The target is a DUF7344 domain-containing protein from Halopelagius, and the sequence used may cover only one domain of it. The binder is a nanobody (VHH) of 120 residues, numbered sequentially along the chain rather than by an antibody scheme.

Target sequence: MTTCGGDSPESEGPPLALDTVLEILSHHHRRDLFRLFREESTKVVDFERCVSHLVERERERTGQIPGPDHLRITLHHVHLPKLSHAGLVTYDESAETLRYHRDEGIEEWLGLIESEGDGE

Starting nanobody: DVQLVESGGGLVQPGGSLRLSCAASGDTSRVYFMGWYRQAPGKQRELVATINIDGLTYYADSVKGRFTISRDNAKNTVYLQMNSLRPEDTAVYYCNAGKDIGNDIFEWYWGQGTLVTVSS

Predicted structure:
């Protein structure tokens, strides 16, 4: 598009393609992360806060407490890279924090998934 | 199903070295993560190091610079080179594997453990 160097907090460039949105939302841990970002009043969330949130959501979903190290590993090696490549998250390694970049498609489709029940 | 068999544990003096090996067998075609955890008596099991199929590594702070994880994908084998061993490295070391069962969801498998004792 024609916006060069613009600093609109709501503009991220072209919107994500539907197939990308659906792929991002296909994993329940990625959905849980977006729910956490919604709950937080800031755009920046500590990495360990993300891990704790995923542990609690898995406990609620399964009745069992998952090992948090496996969640750290998959967050670091699978989910964060995927979210970063899509422009949804920036990871600050020195601060160990995530910055969420809100996307209308993600928020709209996540809302639809929630209205029908999570985990389909 | 994935079976993990560790070897290489033993008694070593402080400052010494050991090399642990773990061979995966069974349905290993989608084993994405391999790694090592350890558990000392009376302590919680803790992550030591992991390596993914692309060679990306992760180390606990307590072992950085002293331990090196490596992987031979053709042999489905992971190695842990432990140098500059200290008495606090004494633990049962467990091999761990994460099998990708589709859509970035992992099943986790554990070996039987191999004892490492660092004592004068």
């Amino acid at each position: 598009m024609t916006t060069c160097g613009g600093d609109s907090p709501e503009s991220e460039g072209p919107p994500l393609a539907l197939d990308t949105v659906l792929e991002i939302l296909s994993h329940h841990h990625r959905r849980d992360l977006f729910r956490l970002f919604r709950e937080e009043s800031t755009k920046v969330v500590d990495f360990e806060r993300c891990v704790s949130h995923l542990v609690e959501r898995e406990r609620e979903r399964t009745g069992q407490i998952p090992g948090p190290d496996h969640l750290r590993i998959t967050l670091h090696h699978v989910h964060l890279p995927k979210l970063s490549h899509a422009g949804l998250v920036t990871y600050d390694e020195s601060a160990e924090t995530l910055r969420y970049h809100r996307d209308e498609g993600i928020e709209e489709w996540l809302g639809l998934i929630e209205s029908e029940g999570d985990g389909e | 199903d994935v079976q993990l068999v560790e070897s290489g544990g033993g008694l070593v003096q402080p400052g010494g070295s050991l090399r642990l090996s773990c061979a995966a067998s069974g349905d290993t075609s989608r084993v994405y993560f391999m790694g090592w955890y350890r558990q000392a008596p009376g302590k919680q099991r803790e992550l030591v190091a992991t390596i993914n199929i692309d060679g990306l590594t992760y180390y606990a702070d307590s072992v950085k610079g002293r331990f090196t994880i490596s992987r031979d994908n053709a042999k489905n084998t992971v190695y842990l080179q432990m140098n500059s061993l200290r008495p606090e490295d004494t633990a049962v070391y467990y091999c761990n594997a994460g099998k990708d069962i589709g859509n970035d969801i992992f099943e986790w498998y554990w070996g039987q453990g191999t004892l490492v004792t660092v004592s004068s």

The site was mostly helical. The target's D69, H70, I73, T74, H77, V78 and K82 formed a stretch with hydrophobic side chains set among polar ones, and its S26, H27 and R30 added a polar patch. The starting nanobody met this surface with all three CDRs and the framework residues Y37 and L47.

All structures here were predicted, and every effect on binding was judged from the modelled interface, not measured. Each mutant was made from the best design so far, called the template, and compared with it.

## T50R

T50R appeared, in the prediction, to impair binding severely. In the template, T50 of the binder's CDR2 rested against the target's I73. With arginine there, the complex could not be modelled with confidence, so no new contacts could be read from it. A long, charged side chain was probably a poor fit where a small one had met a hydrophobic residue. T50 was retained.

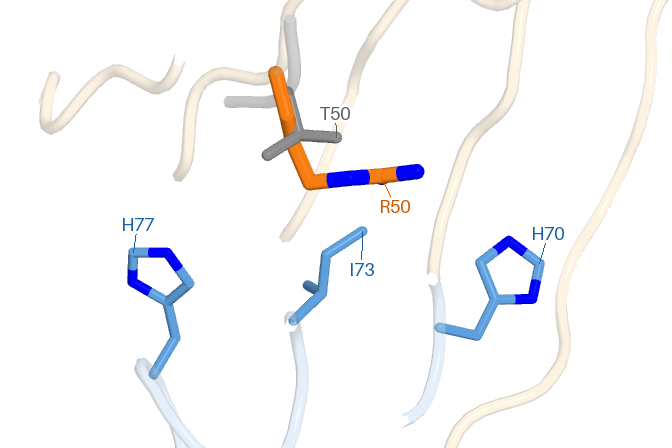
Close-up of T50R with the target's H70, I73 and H77, showing the old side chain in gray, the new one in orange and target residues in blue. In every panel, a dashed line is a polar contact in that particular model; the text follows the consensus of the predictions, so the two can differ.

## N103G

With N103G adopted, the binder was predicted to hold the target about as before. The asparagine, in CDR3, had made a hydrogen bond to the target's S26, whereas glycine only grazed the target's H27. The bond seemed to be worth little, as is common for polar groups that can bond to water instead. The template did not change.

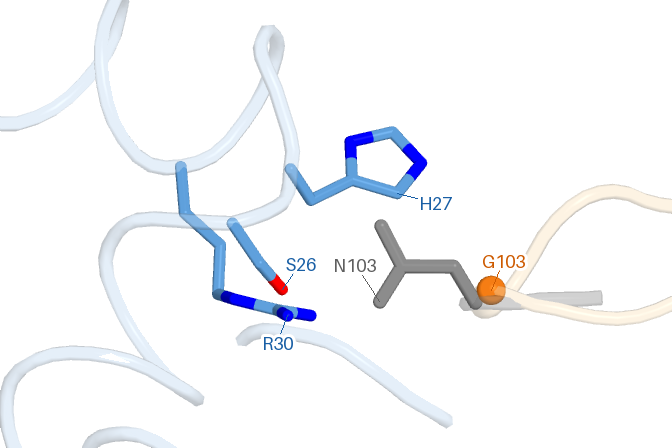
N103G, shown with S26, H27 and R30 of the target.

## T50W

The sequence containing T50W bound the target more loosely in the model. Tryptophan lay against the target's I73 just as threonine had, so its large ring gained no new partner. The contacts alone did not explain the loss, but together with the arginine result it suggested that position 50 had little room for bulk. The substitution was dropped.

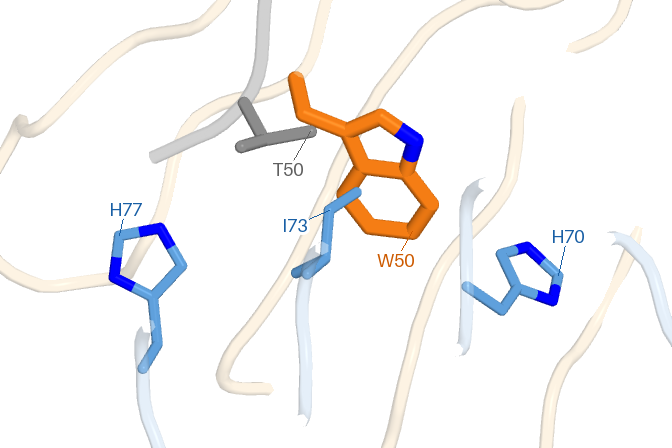
T50W beside the target's H70, I73 and H77.

## F106G

In the F106G mutant, predicted recognition of the target was poorer than in the template. F106, in CDR3, had covered the target's T74 and V78, and glycine made no lasting contact in its place.

The rest of the interface shifted too. The binder lost the hydrogen bond from Y37 to the target's H70, the contact of L56 with H77 and the salt bridge from D104 to R30. Its Y32 and T50 moved against the target's H77, and its Y58 against the target's F47, but these gains did not compensate. The ring probably both buried nonpolar surface and helped to seat the binder, and it was kept.

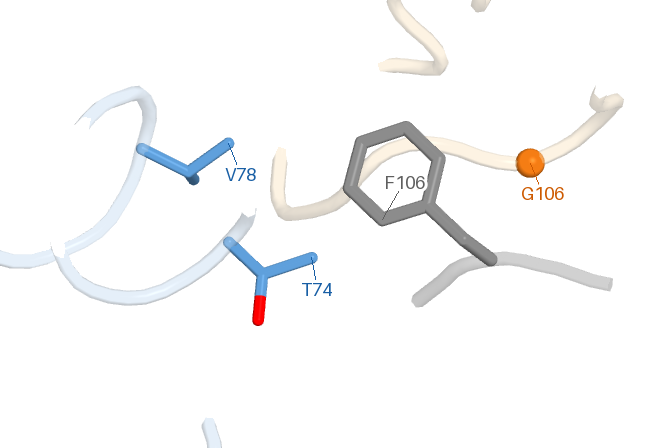
F106G with T74 and V78 of the target.

## Y58M

With Y58M engineered into the binder, the target was predicted to find it a tighter partner. The tyrosine, in CDR2, had only brushed the target's H77, while methionine settled against the target's I73 and H76. A flexible, nonpolar side chain can bend to follow a helix surface, and this probably let it reach the isoleucine where the rigid ring had not. The mutant became the template.

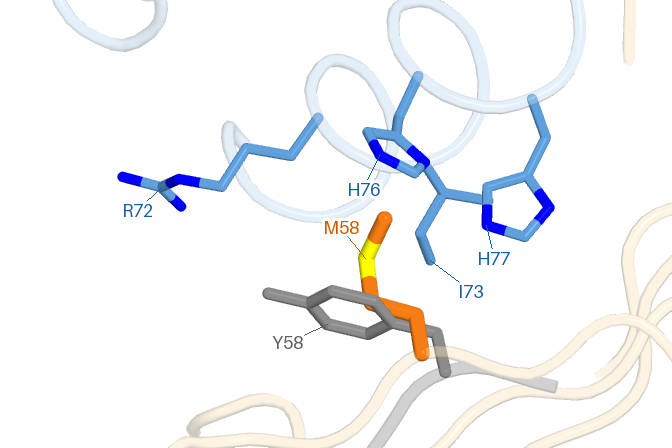
Y58M among the target's R72, I73, H76 and H77.

## W108Y

W108Y appeared to improve binding in the model. The tryptophan, in CDR3, had lain against the target's H70 and T74, and the smaller tyrosine kept only H70. Elsewhere, the binder's T50 gained contact with the target's H77 and its N52 formed a hydrogen bond to the H77 backbone, while its Y37 came away from the target's D69.

Since position 108 itself touched less of the target, the benefit may have been indirect, with the loss of bulk letting CDR2 sit closer. W108Y was carried forward alongside Y58M.

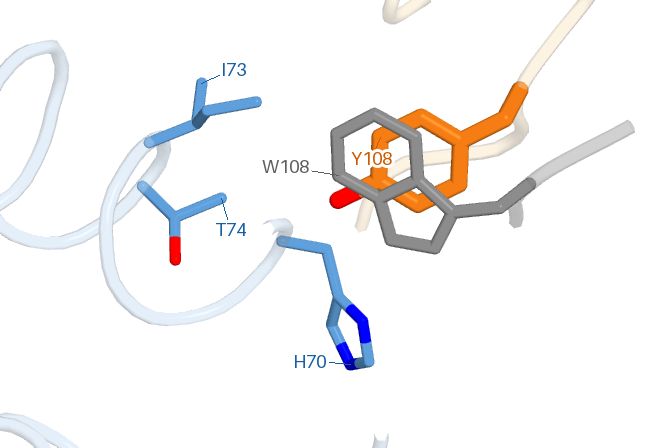
W108Y next to H70, I73 and T74 of the target.

## F106S

Once F106S was introduced, the binder was predicted to bind far more loosely. Serine kept no stable hold on the target's T74 and V78, which phenylalanine had covered. The binder's F33 lost the same residues, and its N52 lost the bond to the target's H77 backbone.

CDR3 did add contacts at the polar patch: N103 touched the target's H27 and bonded to R30, and D104 gained a hydrogen bond to H27. These were apparently no substitute for nonpolar packing, and F106 stayed.

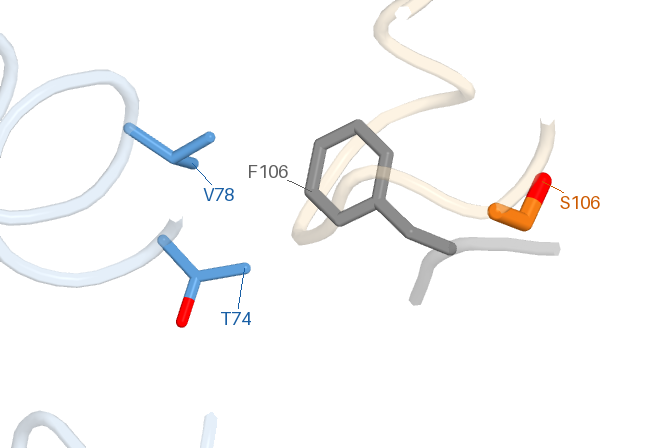
F106S, shown with the target's T74 and V78.

## Y32N

The sequence containing Y32N was computed to bind about as tightly as the template. Y32, in CDR1, had leaned on the target's V78, and the shorter asparagine only skimmed H77 and V78. The tyrosine's contact seemed dispensable, perhaps because the binder's F33 and F106 also covered that valine. The substitution was not carried forward.

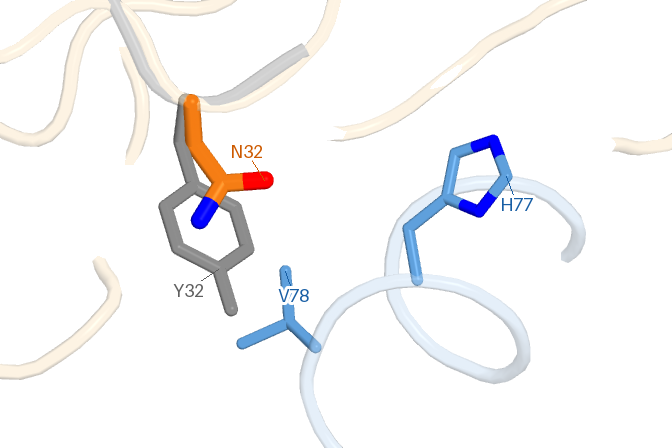
Y32N near H77 and V78 of the target.

## N52S

In the N52S mutant, modelled recognition of the target was about equal to the template's. N52, in CDR2, had both touched the target's H77 and bonded to its backbone, and serine kept the contact without the bond. The binder also lost contacts from F33 to the target's V78, from T50 to H77 and from L56 to H76.

The contacts did not show why these losses cost so little. The backbone bond, though it had arrived with W108Y, did not seem necessary to sustain that gain. The template kept N52.

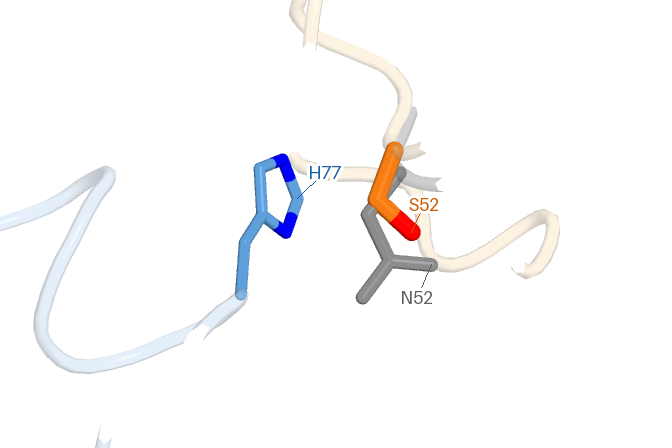
N52S with the target's H77.

## F106L

Given F106L, the binder was expected to be a much looser partner for the target. Leucine only just reached the target's T74 and V78, where phenylalanine had sat firmly. The binder's F33 lost the target's T74, its N103 lost the hydrogen bond to S26, and its D104 lost a backbone hydrogen bond to H27.

Hydrophobicity alone was therefore not enough, and the position probably needed the reach and flat face of the ring. The contacts did not explain why glycine had cost less, although it was tested on an earlier template. F106 was retained.

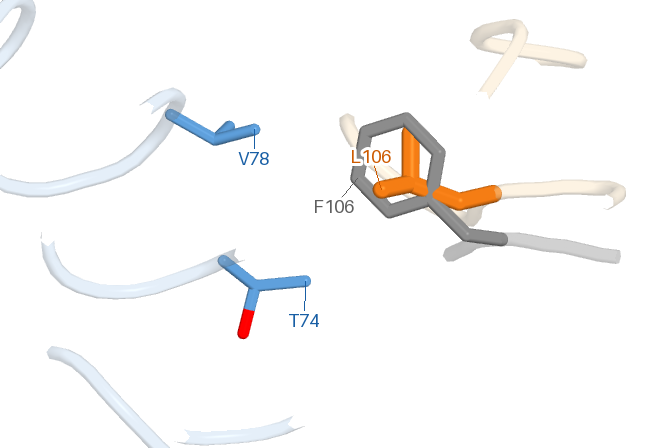
F106L beside T74 and V78 of the target.

## M58Y

M58Y, which restored the original residue, appeared to impair predicted binding. In this template, methionine lay across the target's R72, I73 and H76. Tyrosine kept R72 and H76 but exchanged I73 for the target's F47. The binder's T57 gained a backbone hydrogen bond to the target's H76, while its F33 lost V78 and its N103 lost the bond to S26.

Methionine was thus preferred with either tryptophan or tyrosine at 108, and in both cases it reached I73 where Y58 did not. M58 stayed.

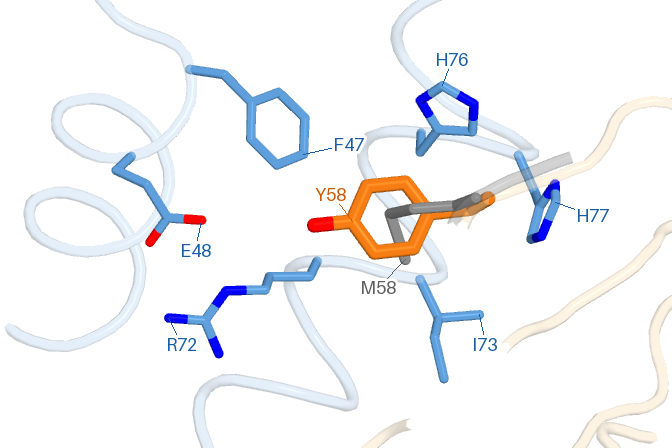
M58Y with the target's F47, E48, R72, I73, H76 and H77.

## N52T

After N52T, the binder was predicted to bind much as before. Like serine, threonine stayed against the target's H77 but gave up the asparagine's hydrogen bond to its backbone, and the binder's F33 again lost the target's V78. A small polar residue touching H77 seemed sufficient here. The template was left as it was.

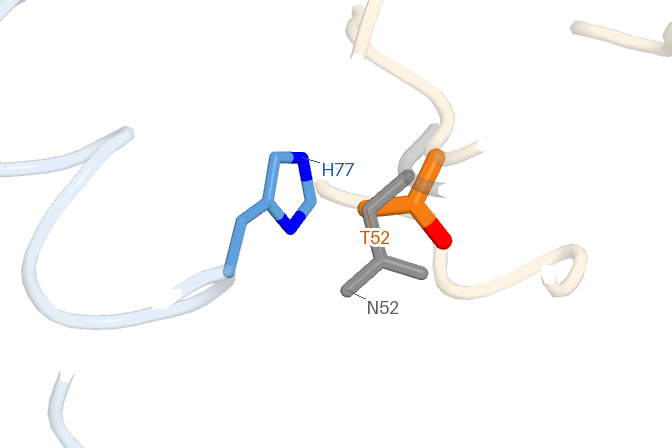
N52T next to H77 of the target.

## Y108S

The sequence containing Y108S bound with essentially unchanged tightness in the model. Tyrosine had rested on the target's H70, and serine scarcely reached it. Since the ring could go at no clear cost, the earlier gain probably came more from removing tryptophan than from anything tyrosine supplied. Serine offered no advantage, so Y108 remained.

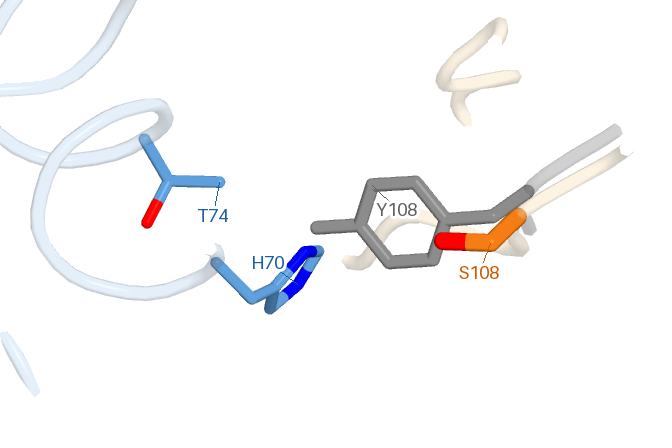
Y108S, shown with the target's H70 and T74.

## M58N

In the M58N mutant, predicted recognition was far poorer than in the template. Of methionine's partners on the target, asparagine kept H76 and lost R72 and I73. It is shorter and polar, and was probably unable to cover the isoleucine or the aliphatic stem of the arginine. As with tyrosine, a worse result coincided with losing I73. The template kept M58.

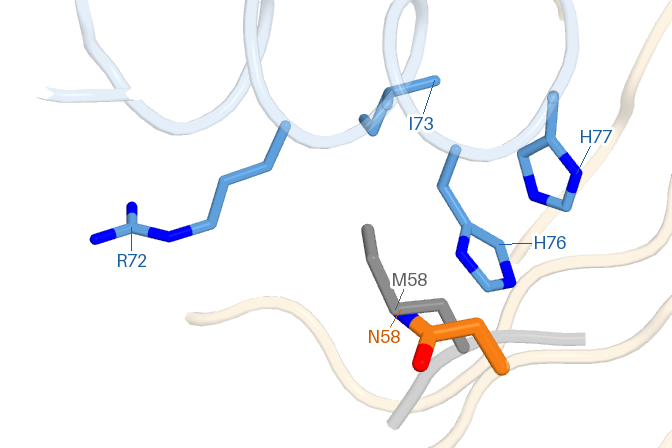
M58N among R72, I73, H76 and H77 of the target.

## N103Q

With N103Q built in, the target was expected to find the binder a largely unchanged partner. Glutamine carries the same amide on a longer arm, but it lost the hydrogen bond to the target's S26 and only brushed S26 and H27. This agreed with the glycine result in suggesting that the bond contributed little. The substitution was not adopted.

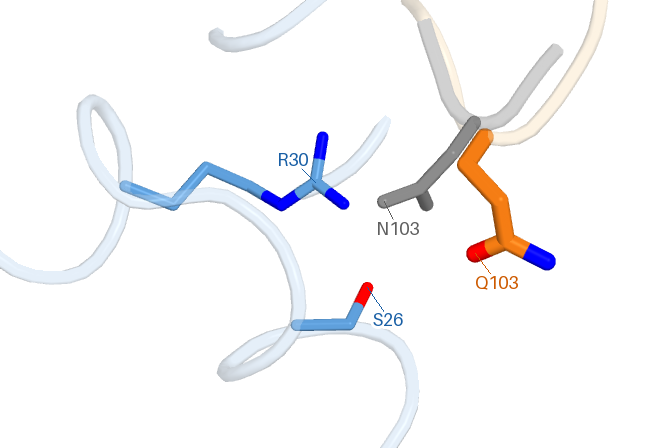
N103Q near the target's S26 and R30.

## L56F

L56F appeared, by prediction, to impair binding severely. In the template, L56 of CDR2 sat against the target's H76, whereas phenylalanine lay against the target's P81 instead. The larger, stiffer ring may not have fitted the leucine's place, though this exchange alone did not explain so large a loss. L56 was retained.

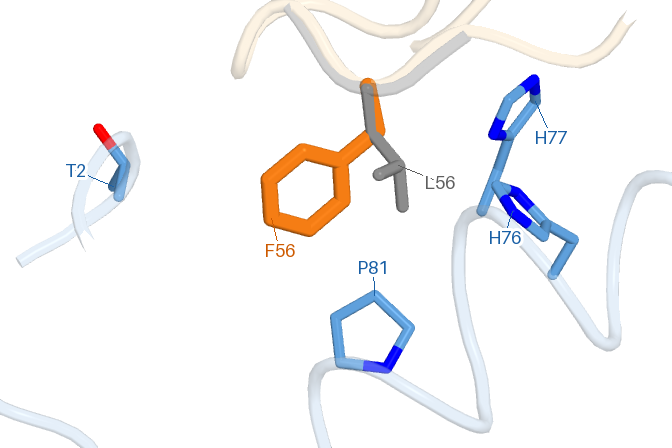
L56F with T2, H76, H77 and P81 of the target.

## The final design

The best design carried Y58M and W108Y. It was predicted to bind far better than the starting nanobody, and its interface was modelled with confidence.

Final sequence: DVQLVESGGGLVQPGGSLRLSCAASGDTSRVYFMGWYRQAPGKQRELVATINIDGLTMYADSVKGRFTISRDNAKNTVYLQMNSLRPEDTAVYYCNAGKDIGNDIFEYYWGQGTLVTVSS

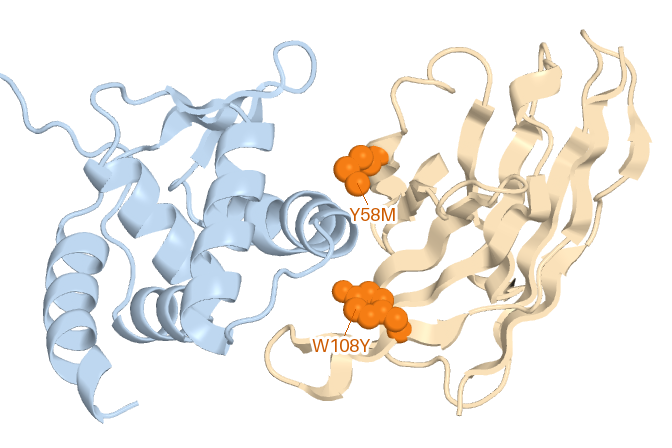
The whole final complex, with the target in pale blue, the binder in pale orange and the side chains that differ from the start as orange spheres.

## What the target wants

The predictions favored close, well-fitted packing on the target's helical stretch from R72 to V78. On the binder, that meant phenylalanine at 106 over T74 and V78, and the long, flexible, nonpolar methionine at 58 across R72, I73 and H76. It also meant a small residue such as threonine at 50 against I73 and H77, and leucine at 56 against H76.

Several other binder residues looked important but were never substituted. F33 spanned the target's I73, T74, H77 and V78, and L47 covered D69 and I73. D104 formed salt bridges with the target's R30 and K82, and K64 formed one with E96, although the binder's like-charged D61 also lay close to that glutamate.

Binder positions 32, 52 and 103 tolerated the replacements tried, and the hydrogen bonds from 52 and 103 seemed optional. Position 108 did about as well with serine as with tyrosine. The predictions argued against tryptophan at 108, bulky side chains at 50, phenylalanine at 56, tyrosine or asparagine at 58, and trading the ring at 106 for something smaller, even a hydrophobic leucine.